Changing a minibinder against SecB, step by step

The target is the protein-export protein SecB from Chromatiales: MSETNAANTQPEQPPVLIRKVYLKDSSFEAPNTPQIFSENWKPEVNIQLSNSGTSLGNNAYEVVLSITITTKLGDKTAYLIEVHQAGIFETSGIPEEDIPRFLGTFCPANLFPYLRQTVDDLLHKGGFPGFLLTPVDFDAIYEGQAQQKQQQAAAGEAKH

The starting binder has 64 residues: MYQALLLPRDLSPKNDYKMMIPGMNIKTEEEAIAIARKAREEYKDELDKYIFMIMGPDGFKEIR

This is the structural model for those sequences.
């Protein structure tokens, strides 16, 4: 692709938004093996997800997308999985008012495929059926949050 | 499908960001509301920090 354009300036290389992606922590426990493998596979899966961002200074954040999965067969635990998928993201090209959206949408969306694959890999290694986590629409979640805050502000003003 | 959500009220870029989804892939609105209410009781000392919501096919609903 040509780098030539008609503007007064040549295109610069895009800023590096993602400096590093790494597995910060993971665990897999199957407390009832090998007996659990003889049970009828009708799993009850509980999934909790969290996304956090911590400033590192110098226009950088560590974002951690964390998942906890507990799967039971009746009253017995088949497995417990915990995965903390992290990345270091640069914000130097992001307007300050847009940083919360960046951390809440772009960052976890880019980490989610790594976390999904790690979960599936752990399941296969544990001798259990794998599954692929359903996509999460981080943009929709962020926009819903922003709408609620804006509606509350408008309602407060209307009371005058 | 439904999700139960705990979302931060403060979106200042100077604060650490944290979001939680205590329930994913929930089949009914009733179950999602129940999960969000349970989360609200569990985090009752932090109601000033979080908005408790569900998300479904028709959009978002705040849980109070």
């Amino acid at each position: 692709m040509s780098e030539t354009n008609a503007a007064n300036t040549q295109p610069e290389q895009p800023p590096v938004l993602i400096r590093k992606v790494y597995l910060k922590d993971s665990s897999f426990e199957a407390p009832n093996t090998p007996q659990i493998f003889s049970e009828n596979w009708k799993p009850e899966v509980n999934i909790q997800l969290s996304n956090s961002g911590t400033s590192l200074g110098n226009n950088a954040y560590e974002v951690v997308l964390s998942i906890t999965i507990t799967t039971k067969l009746g009253d017995k635990t088949a497995y417990l999985i915990e995965v903390h998928q992290a990345g270091i993201f640069e914000t130097s090209g992001i307007p300050e008012e847009d940083i919360p959206r960046f951390l809440g949408t772009f960052c976890p969306a880019n980490l989610f495929p790594y976390l999904r694959q790690t979960v599936d890999d752990l399941l296969h290694k544990g001798g259990f059926p794998g599954f692929l986590l359903t996509p999460v629409d981080f943009d929709a979640i962020y926009e819903g949050q922003a709408q609620q805050k804006q509606q509350q502000a408008a309602a407060g003003e209307a009371k005058h | 499908m439904y999700q139960a959500l705990l979302l931060p009220r403060d979106l200042s870029p100077k604060n650490d960001y944290k979001m939680m989804i205590p329930g994913m892939n929930i089949k009914t609105e009733e179950e999602a509301i129940a999960i969000a209410r349970k989360a609200r009781e569990e985090y009752k000392d932090e109601l000033d920090k979080y908005i408790f919501m569900i998300m479904g096919p028709d959009g978002f609903k705040e849980i109070r």

The site combines a target strand, Ile47 to Ser55, with helices around Pro100 and Ile141. Binder residues 17 to 21 pair with that strand through backbone hydrogen bonds, while the binder's other strands face the helix carrying Ile141. All structures and outcomes here come from models, and none has been checked by experiment.

Each step changes the current lead, at first the starting binder, and is compared with it. Residues belong to the binder unless called the target's.

Step 1. Lys18, on the pairing strand, rests against target Ser52. What does Lys18His do?

Prediction: It is predicted to boost binding greatly and becomes the current lead. His18 keeps the contact and adds a hydrogen bond to that serine. A compact polar ring probably meets the small hydroxyl better than a long, flexible lysine does.

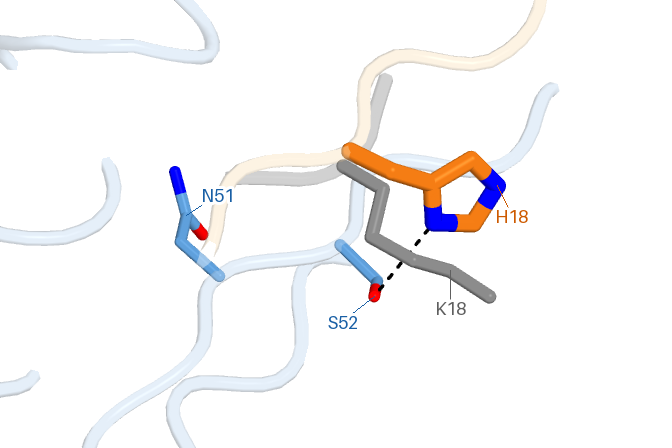
Lys18His beside target Asn51 and Ser52, with the old side chain gray, the new one orange and target residues blue. Throughout, dashed lines are the polar contacts of just the one model drawn; the discussion ignores those that don't recur across predictions.

Step 2. Met53, on the third strand, touches target Gln148. How does Met53Phe fare?

Prediction: It ranks far lower and is dropped. The model cannot place this binder reliably, so contacts offer no explanation. A rigid ring may fit these surroundings less easily than methionine.

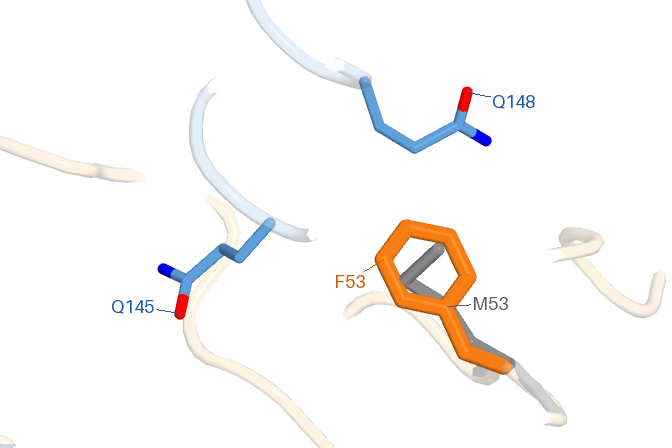
Met53Phe overlaid on the earlier pose, near target Gln145 and Gln148.

Step 3. Leu7, on the first strand, lies against target Ile141 and Gln145, and loop residue Met24 against target Ile47. What comes of Leu7Phe + Met24Phe?

Prediction: The pair is strongly disfavored by the calculation and discarded. The rings additionally reach target Tyr142 and Leu49, respectively, but Pro8 and Leu11 lose target Gln145, and Met19 loses target Asn51. The added bulk may shift the interface, though neither change can be singled out.

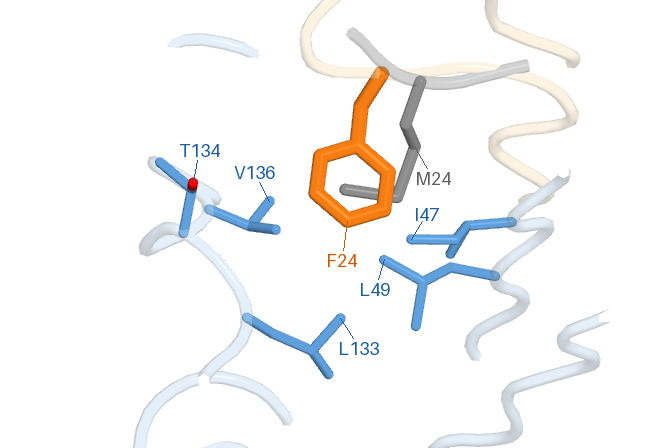
Met24Phe among target Ile47, Leu49 and Val136.

Step 4. Asp16, in the loop before the pairing strand, contacts target Thr54. What about Asp16Leu?

Prediction: This is a much poorer predicted binder, with no dependable placement, and the lead stands. Leucine cannot make aspartate's side-chain hydrogen bonds, which may help shape the loop.

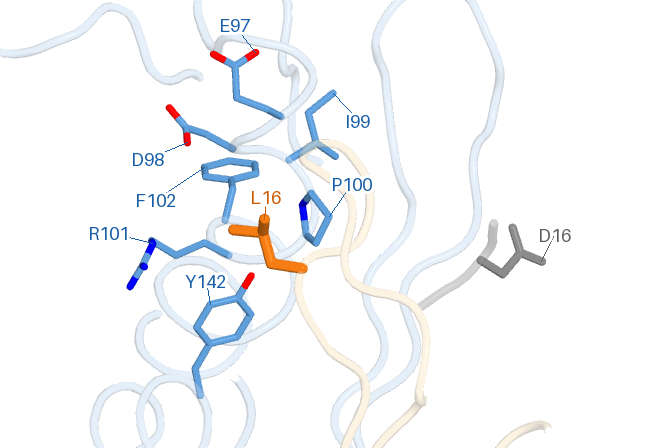
Asp16Leu overlaid on the earlier pose, with target Glu97 to Phe102 and Tyr142.

Step 5. Leu7 contacts target Ile141 and Gln145, while Pro22, on the pairing strand, only grazes target Ile47 and Gln48. How does Leu7Phe + Pro22Leu compare?

Prediction: The pair is expected to enhance affinity and becomes the current lead. Phe7 lies against target Tyr142 and Gln145, the backbones of Pro8 and Arg9 hydrogen-bond to target Lys149, and Ile21 reaches target Ile141. Leu22 stays marginal, but removing proline may relax the strand. The credit cannot be divided.

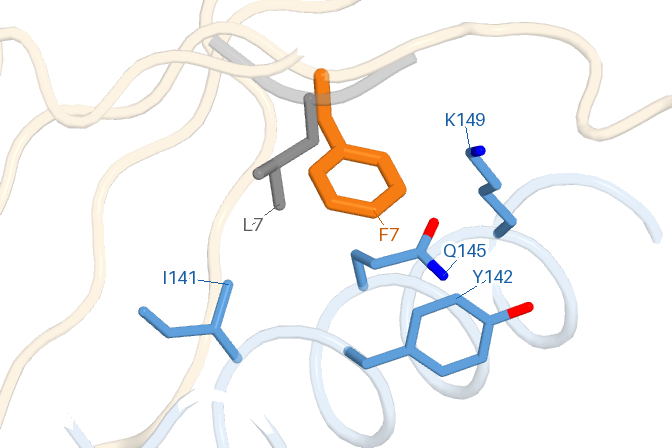
Leu7Phe with target Ile141, Tyr142, Gln145 and Lys149.

Step 6. Met20, on the pairing strand, touches target Ser50, and Phe60, on the fourth strand, covers target Ile141 and Gly144. What follows from Met20Leu + Phe60Leu?

Prediction: The variant ranks far lower, cannot be positioned with confidence and is set aside. Leucine may cover the flat patch at the glycine less well than a ring, but either change could be responsible.

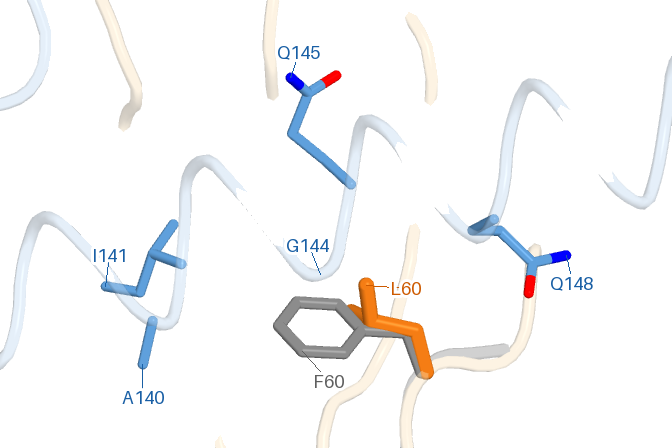
Phe60Leu overlaid on the earlier pose, near target Ile141, Gly144 and Gln145.

Step 7. Met20 meets target Ser50, and Met53 now touches target Gln145 and Gln148. What does Met20Glu + Met53Phe bring?

Prediction: This is a better predicted binder and takes over as the current lead. Both new residues keep the old partners, while Tyr17 gains target Pro100 and Phe60 gains target Gln145. Glutamate may suit the polar strand surface. Phe53 fared badly alone in step 2, so its effect seems to depend on Glu20, the step 5 changes, or both.

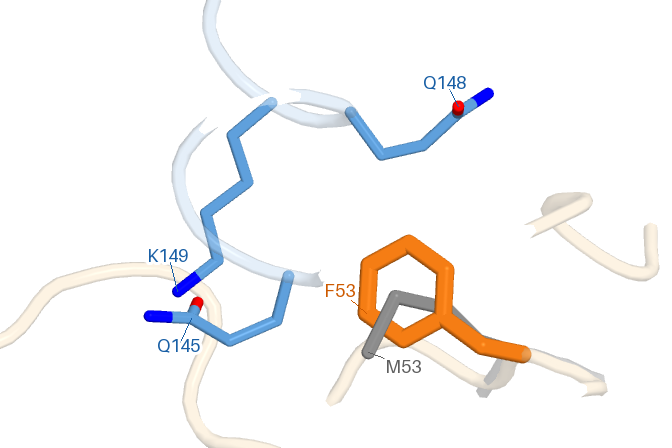
Met53Phe with target Gln145, Gln148 and Lys149.

Step 8. Leu6, on the first strand, has no lasting target contact, and Asp16 touches target Thr54. How does Leu6Val + Asp16Glu turn out?

Prediction: It is expected to reduce affinity sharply and is not kept. Val6 stays clear of the target and Glu16 still meets the threonine, so contacts explain little. The longer acid may fit the loop poorly, or valine may disturb the binder's fold.

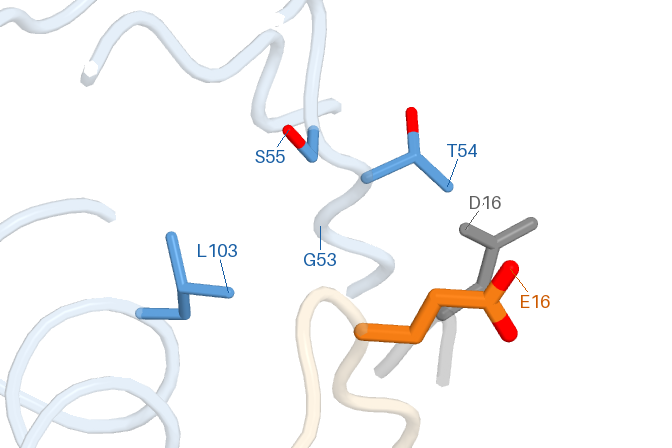
Asp16Glu near target Gly53, Thr54 and Ser55.

Step 9. Met24 touches target Ile47, and Met55, on the third strand, brushes target Ala140 and Ile141. What is the effect of Met24Phe + Met55Ala?

Prediction: It ranks about level, so the lead stays. Phe24 spreads over target Ile47, Gln48, Leu49 and Val136, while Ala55 loses touch with the target. Both changes may be harmless here, or their effects may cancel.

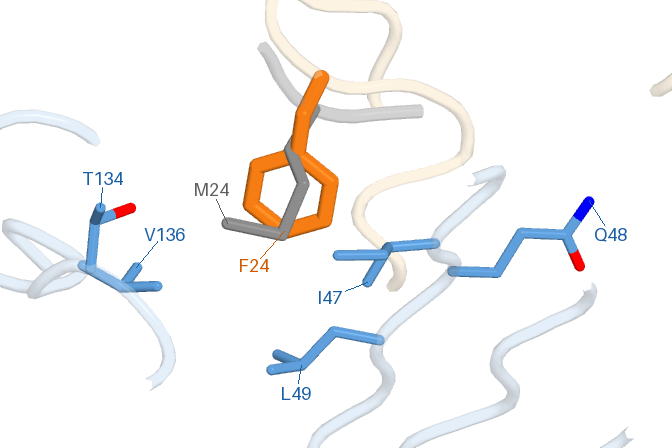
Met24Phe with target Ile47, Gln48, Leu49 and Val136.

Step 10. Leu5, on the first strand, sits against target Ile141, and Glu20 against target Ser50. What happens with Leu5Lys + Glu20Ser?

Prediction: The calculation heavily disfavors the pair, which yields no trustworthy complex and is dropped. A charge beside the hydrophobic isoleucine is a plausible cause, though shortening residue 20 may also matter.

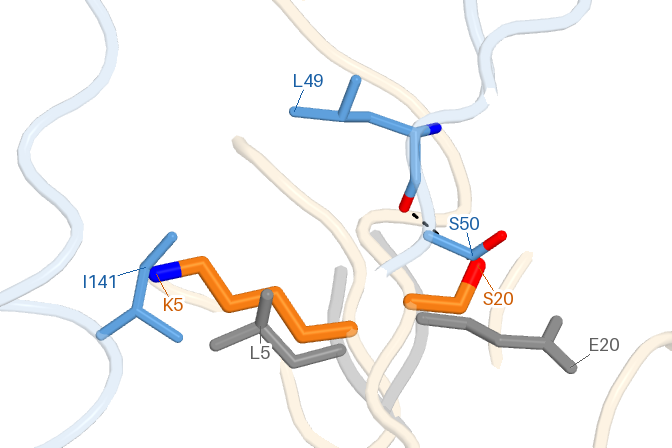
Leu5Lys + Glu20Ser with target Leu49, Ser50 and Ile141.

Step 11. Glu62, on the fourth strand, skims target Gln148 and Gln152. What does Glu62Gln do?

Prediction: It is predicted to diminish binding, and Glu62 stays. Gln62 hydrogen-bonds to target Gln152, but Tyr17 loses target Pro100. The negative charge may be worth more than the new bond.

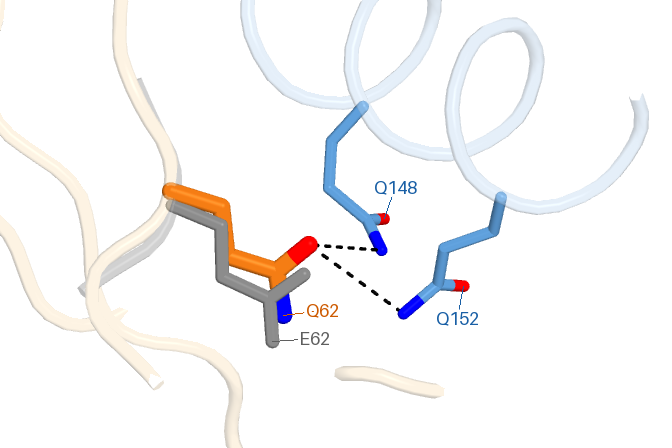
Glu62Gln beside target Gln148 and Gln152.

Step 12. Asp16 contacts target Thr54. How does Asp16His compare?

Prediction: It ranks lower and is left behind. His16 hydrogen-bonds to target Thr54 and the backbone of target Gly53, yet Tyr17 loses target Pro100. Together with steps 4 and 8, this suggests the loop prefers a short acidic side chain.

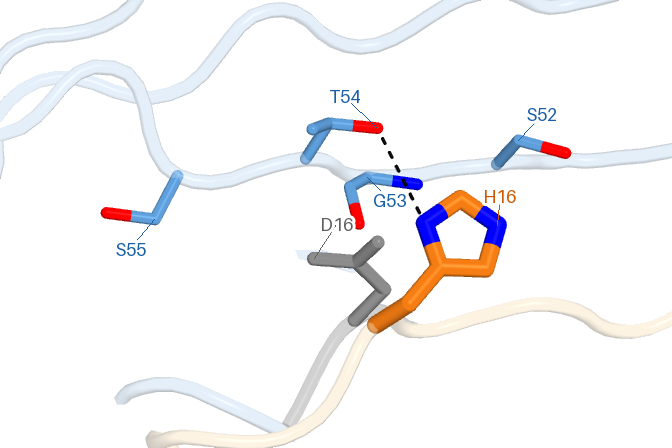
Asp16His along target Ser52 to Ser55.

Step 13. Loop residue Asn25 lightly touches target Thr134. What about Asn25Asp?

Prediction: The result is a poorer predicted binder and is discarded. Asp25 makes no lasting contact, and Pro8, Tyr17 and Phe53 lose target Lys149, Pro100 and Gln148, respectively. Why such distant contacts weaken is unclear.

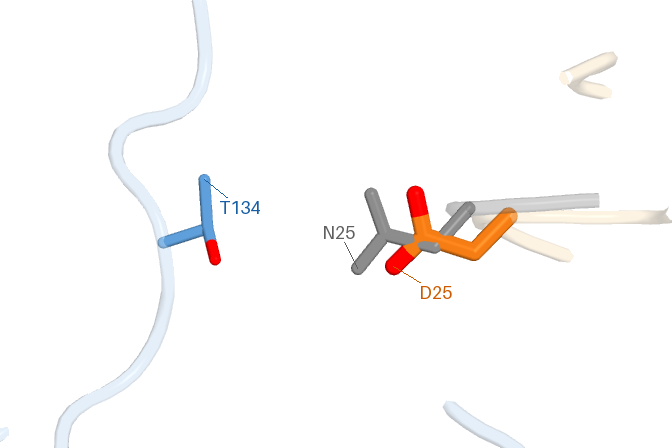
Asn25Asp near target Thr134.

Step 14. Loop residue Pro13 rests against target Glu96 and Pro100, and Leu22 grazes target Ile47 and Gln48. Where does Pro13Tyr + Leu22Arg rank?

Prediction: It ranks lower, leaving the lead in place. Arg22 contacts target Gln48 and Gly23 gains a backbone hydrogen bond with target Ile47, but Tyr13 no longer holds the target. Losing proline's snug fit may outweigh those gains.

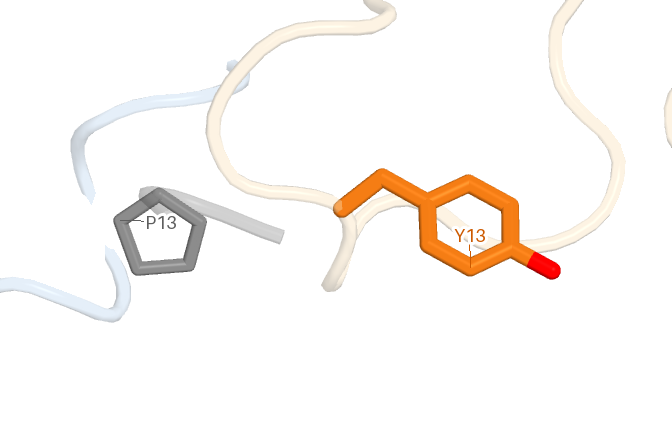
Pro13Tyr, with the earlier binder overlaid on the new pose and no target residue near enough to draw.

Step 15. Loop residue Lys14 has no regular target partner, and Leu22 is only just in reach of target Ile47 and Gln48. What comes of Lys14Glu + Leu22Lys?

Prediction: The pair is expected to reduce affinity and is not adopted. Neither residue gains contact, while Tyr17 loses target Pro100 and Phe53 loses target Gln148. Reversing the charge near target Glu96 may be unfavorable, but it is not tested alone.

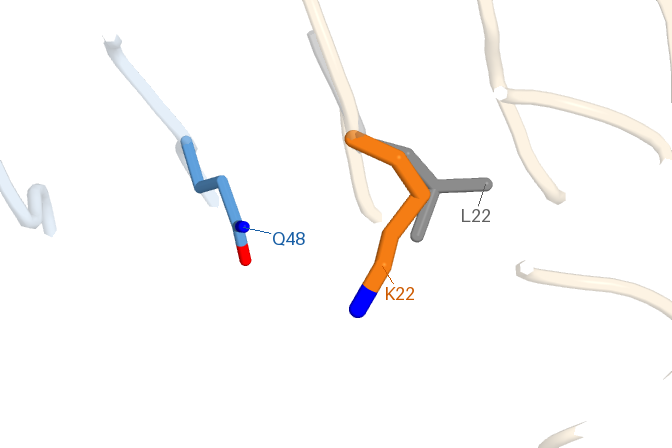
Leu22Lys near target Gln48.

Step 16. Lys14 makes no consistent contact with the target. How does Lys14Met fare?

Prediction: A large loss of binding is predicted, so Lys14 remains. Met14 brushes target Ile99, while Pro8, Asp16 and Phe53 lose target Lys149, Thr54 and Gln148, respectively. Both replacements at 14 remove a positive charge, which may attract target Glu96 from a distance.

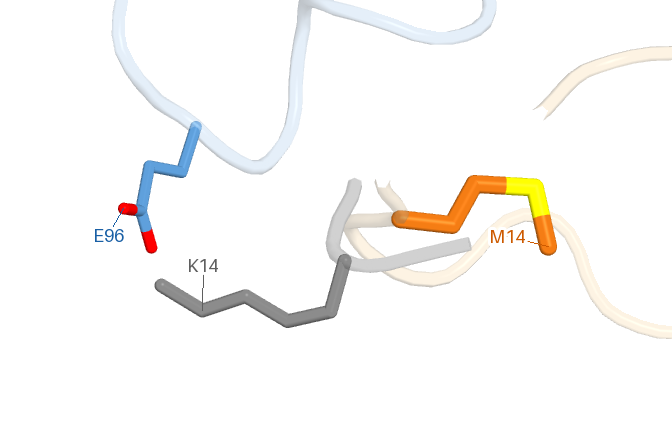
Lys14Met near target Glu96.

Step 17. Phe60 covers target Ile141, Gly144 and Gln145, and Glu62 skims target Gln148 and Gln152. What follows from Phe60His + Glu62Tyr?

Prediction: The pair is strongly disfavored by the calculation and dropped. Tyr62 hydrogen-bonds to the target backbone at Gly144 and Gln148, but His60 retains only the glycine, and the bonds to target Lys149 vanish. Reduced hydrophobic cover and the lost charge may both contribute.

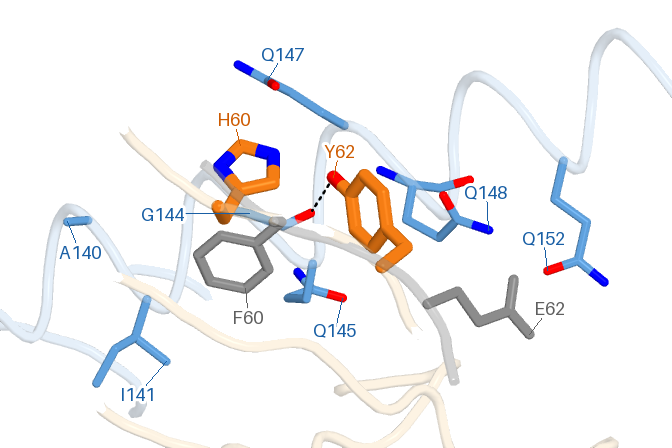
Phe60His + Glu62Tyr along the target helix from Ala140 to Gln152.

The best design is the lead from step 7, a far better predicted binder than the start, with a confidently modelled interface. It carries Leu7Phe + Lys18His + Met20Glu + Pro22Leu + Met53Phe: MYQALLFPRDLSPKNDYHMEILGMNIKTEEEAIAIARKAREEYKDELDKYIFFIMGPDGFKEIR

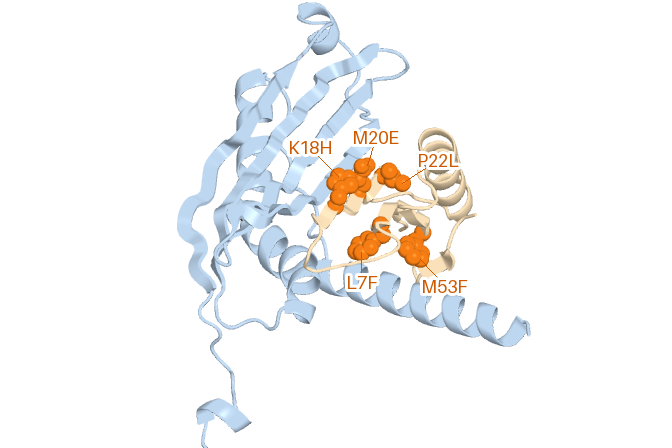
The final complex, with the target pale blue, the binder pale orange and the changed side chains as orange spheres.

What does this target want from a binder? The predictions favor a strand whose residues 17, 19 and 21 pair with the backbone of target Gly53, Asn51 and Leu49. Its side chains match their surroundings: polar His18 and Glu20 face the target's serines, while Tyr17 meets target Pro100, Leu103 and Gly104. The clearest single gain comes from His18.

Around target Ile141, they favor hydrophobic cover from Leu5, Phe7, Ile21 and Phe60, with Phe53 against the neighboring glutamines and backbone bonds from Pro8 and Arg9 to target Lys149. Much of this evidence comes from paired changes, and the rings at 7 and 53 are favored only in some combinations.

They also favor keeping Pro13, positive Lys14, short acidic Asp16, neutral Asn25 and acidic Glu62, even where direct contact is scant. They point away from polar replacements in the hydrophobic patch, and from adding hydrogen bonds or bulk at the expense of existing contacts.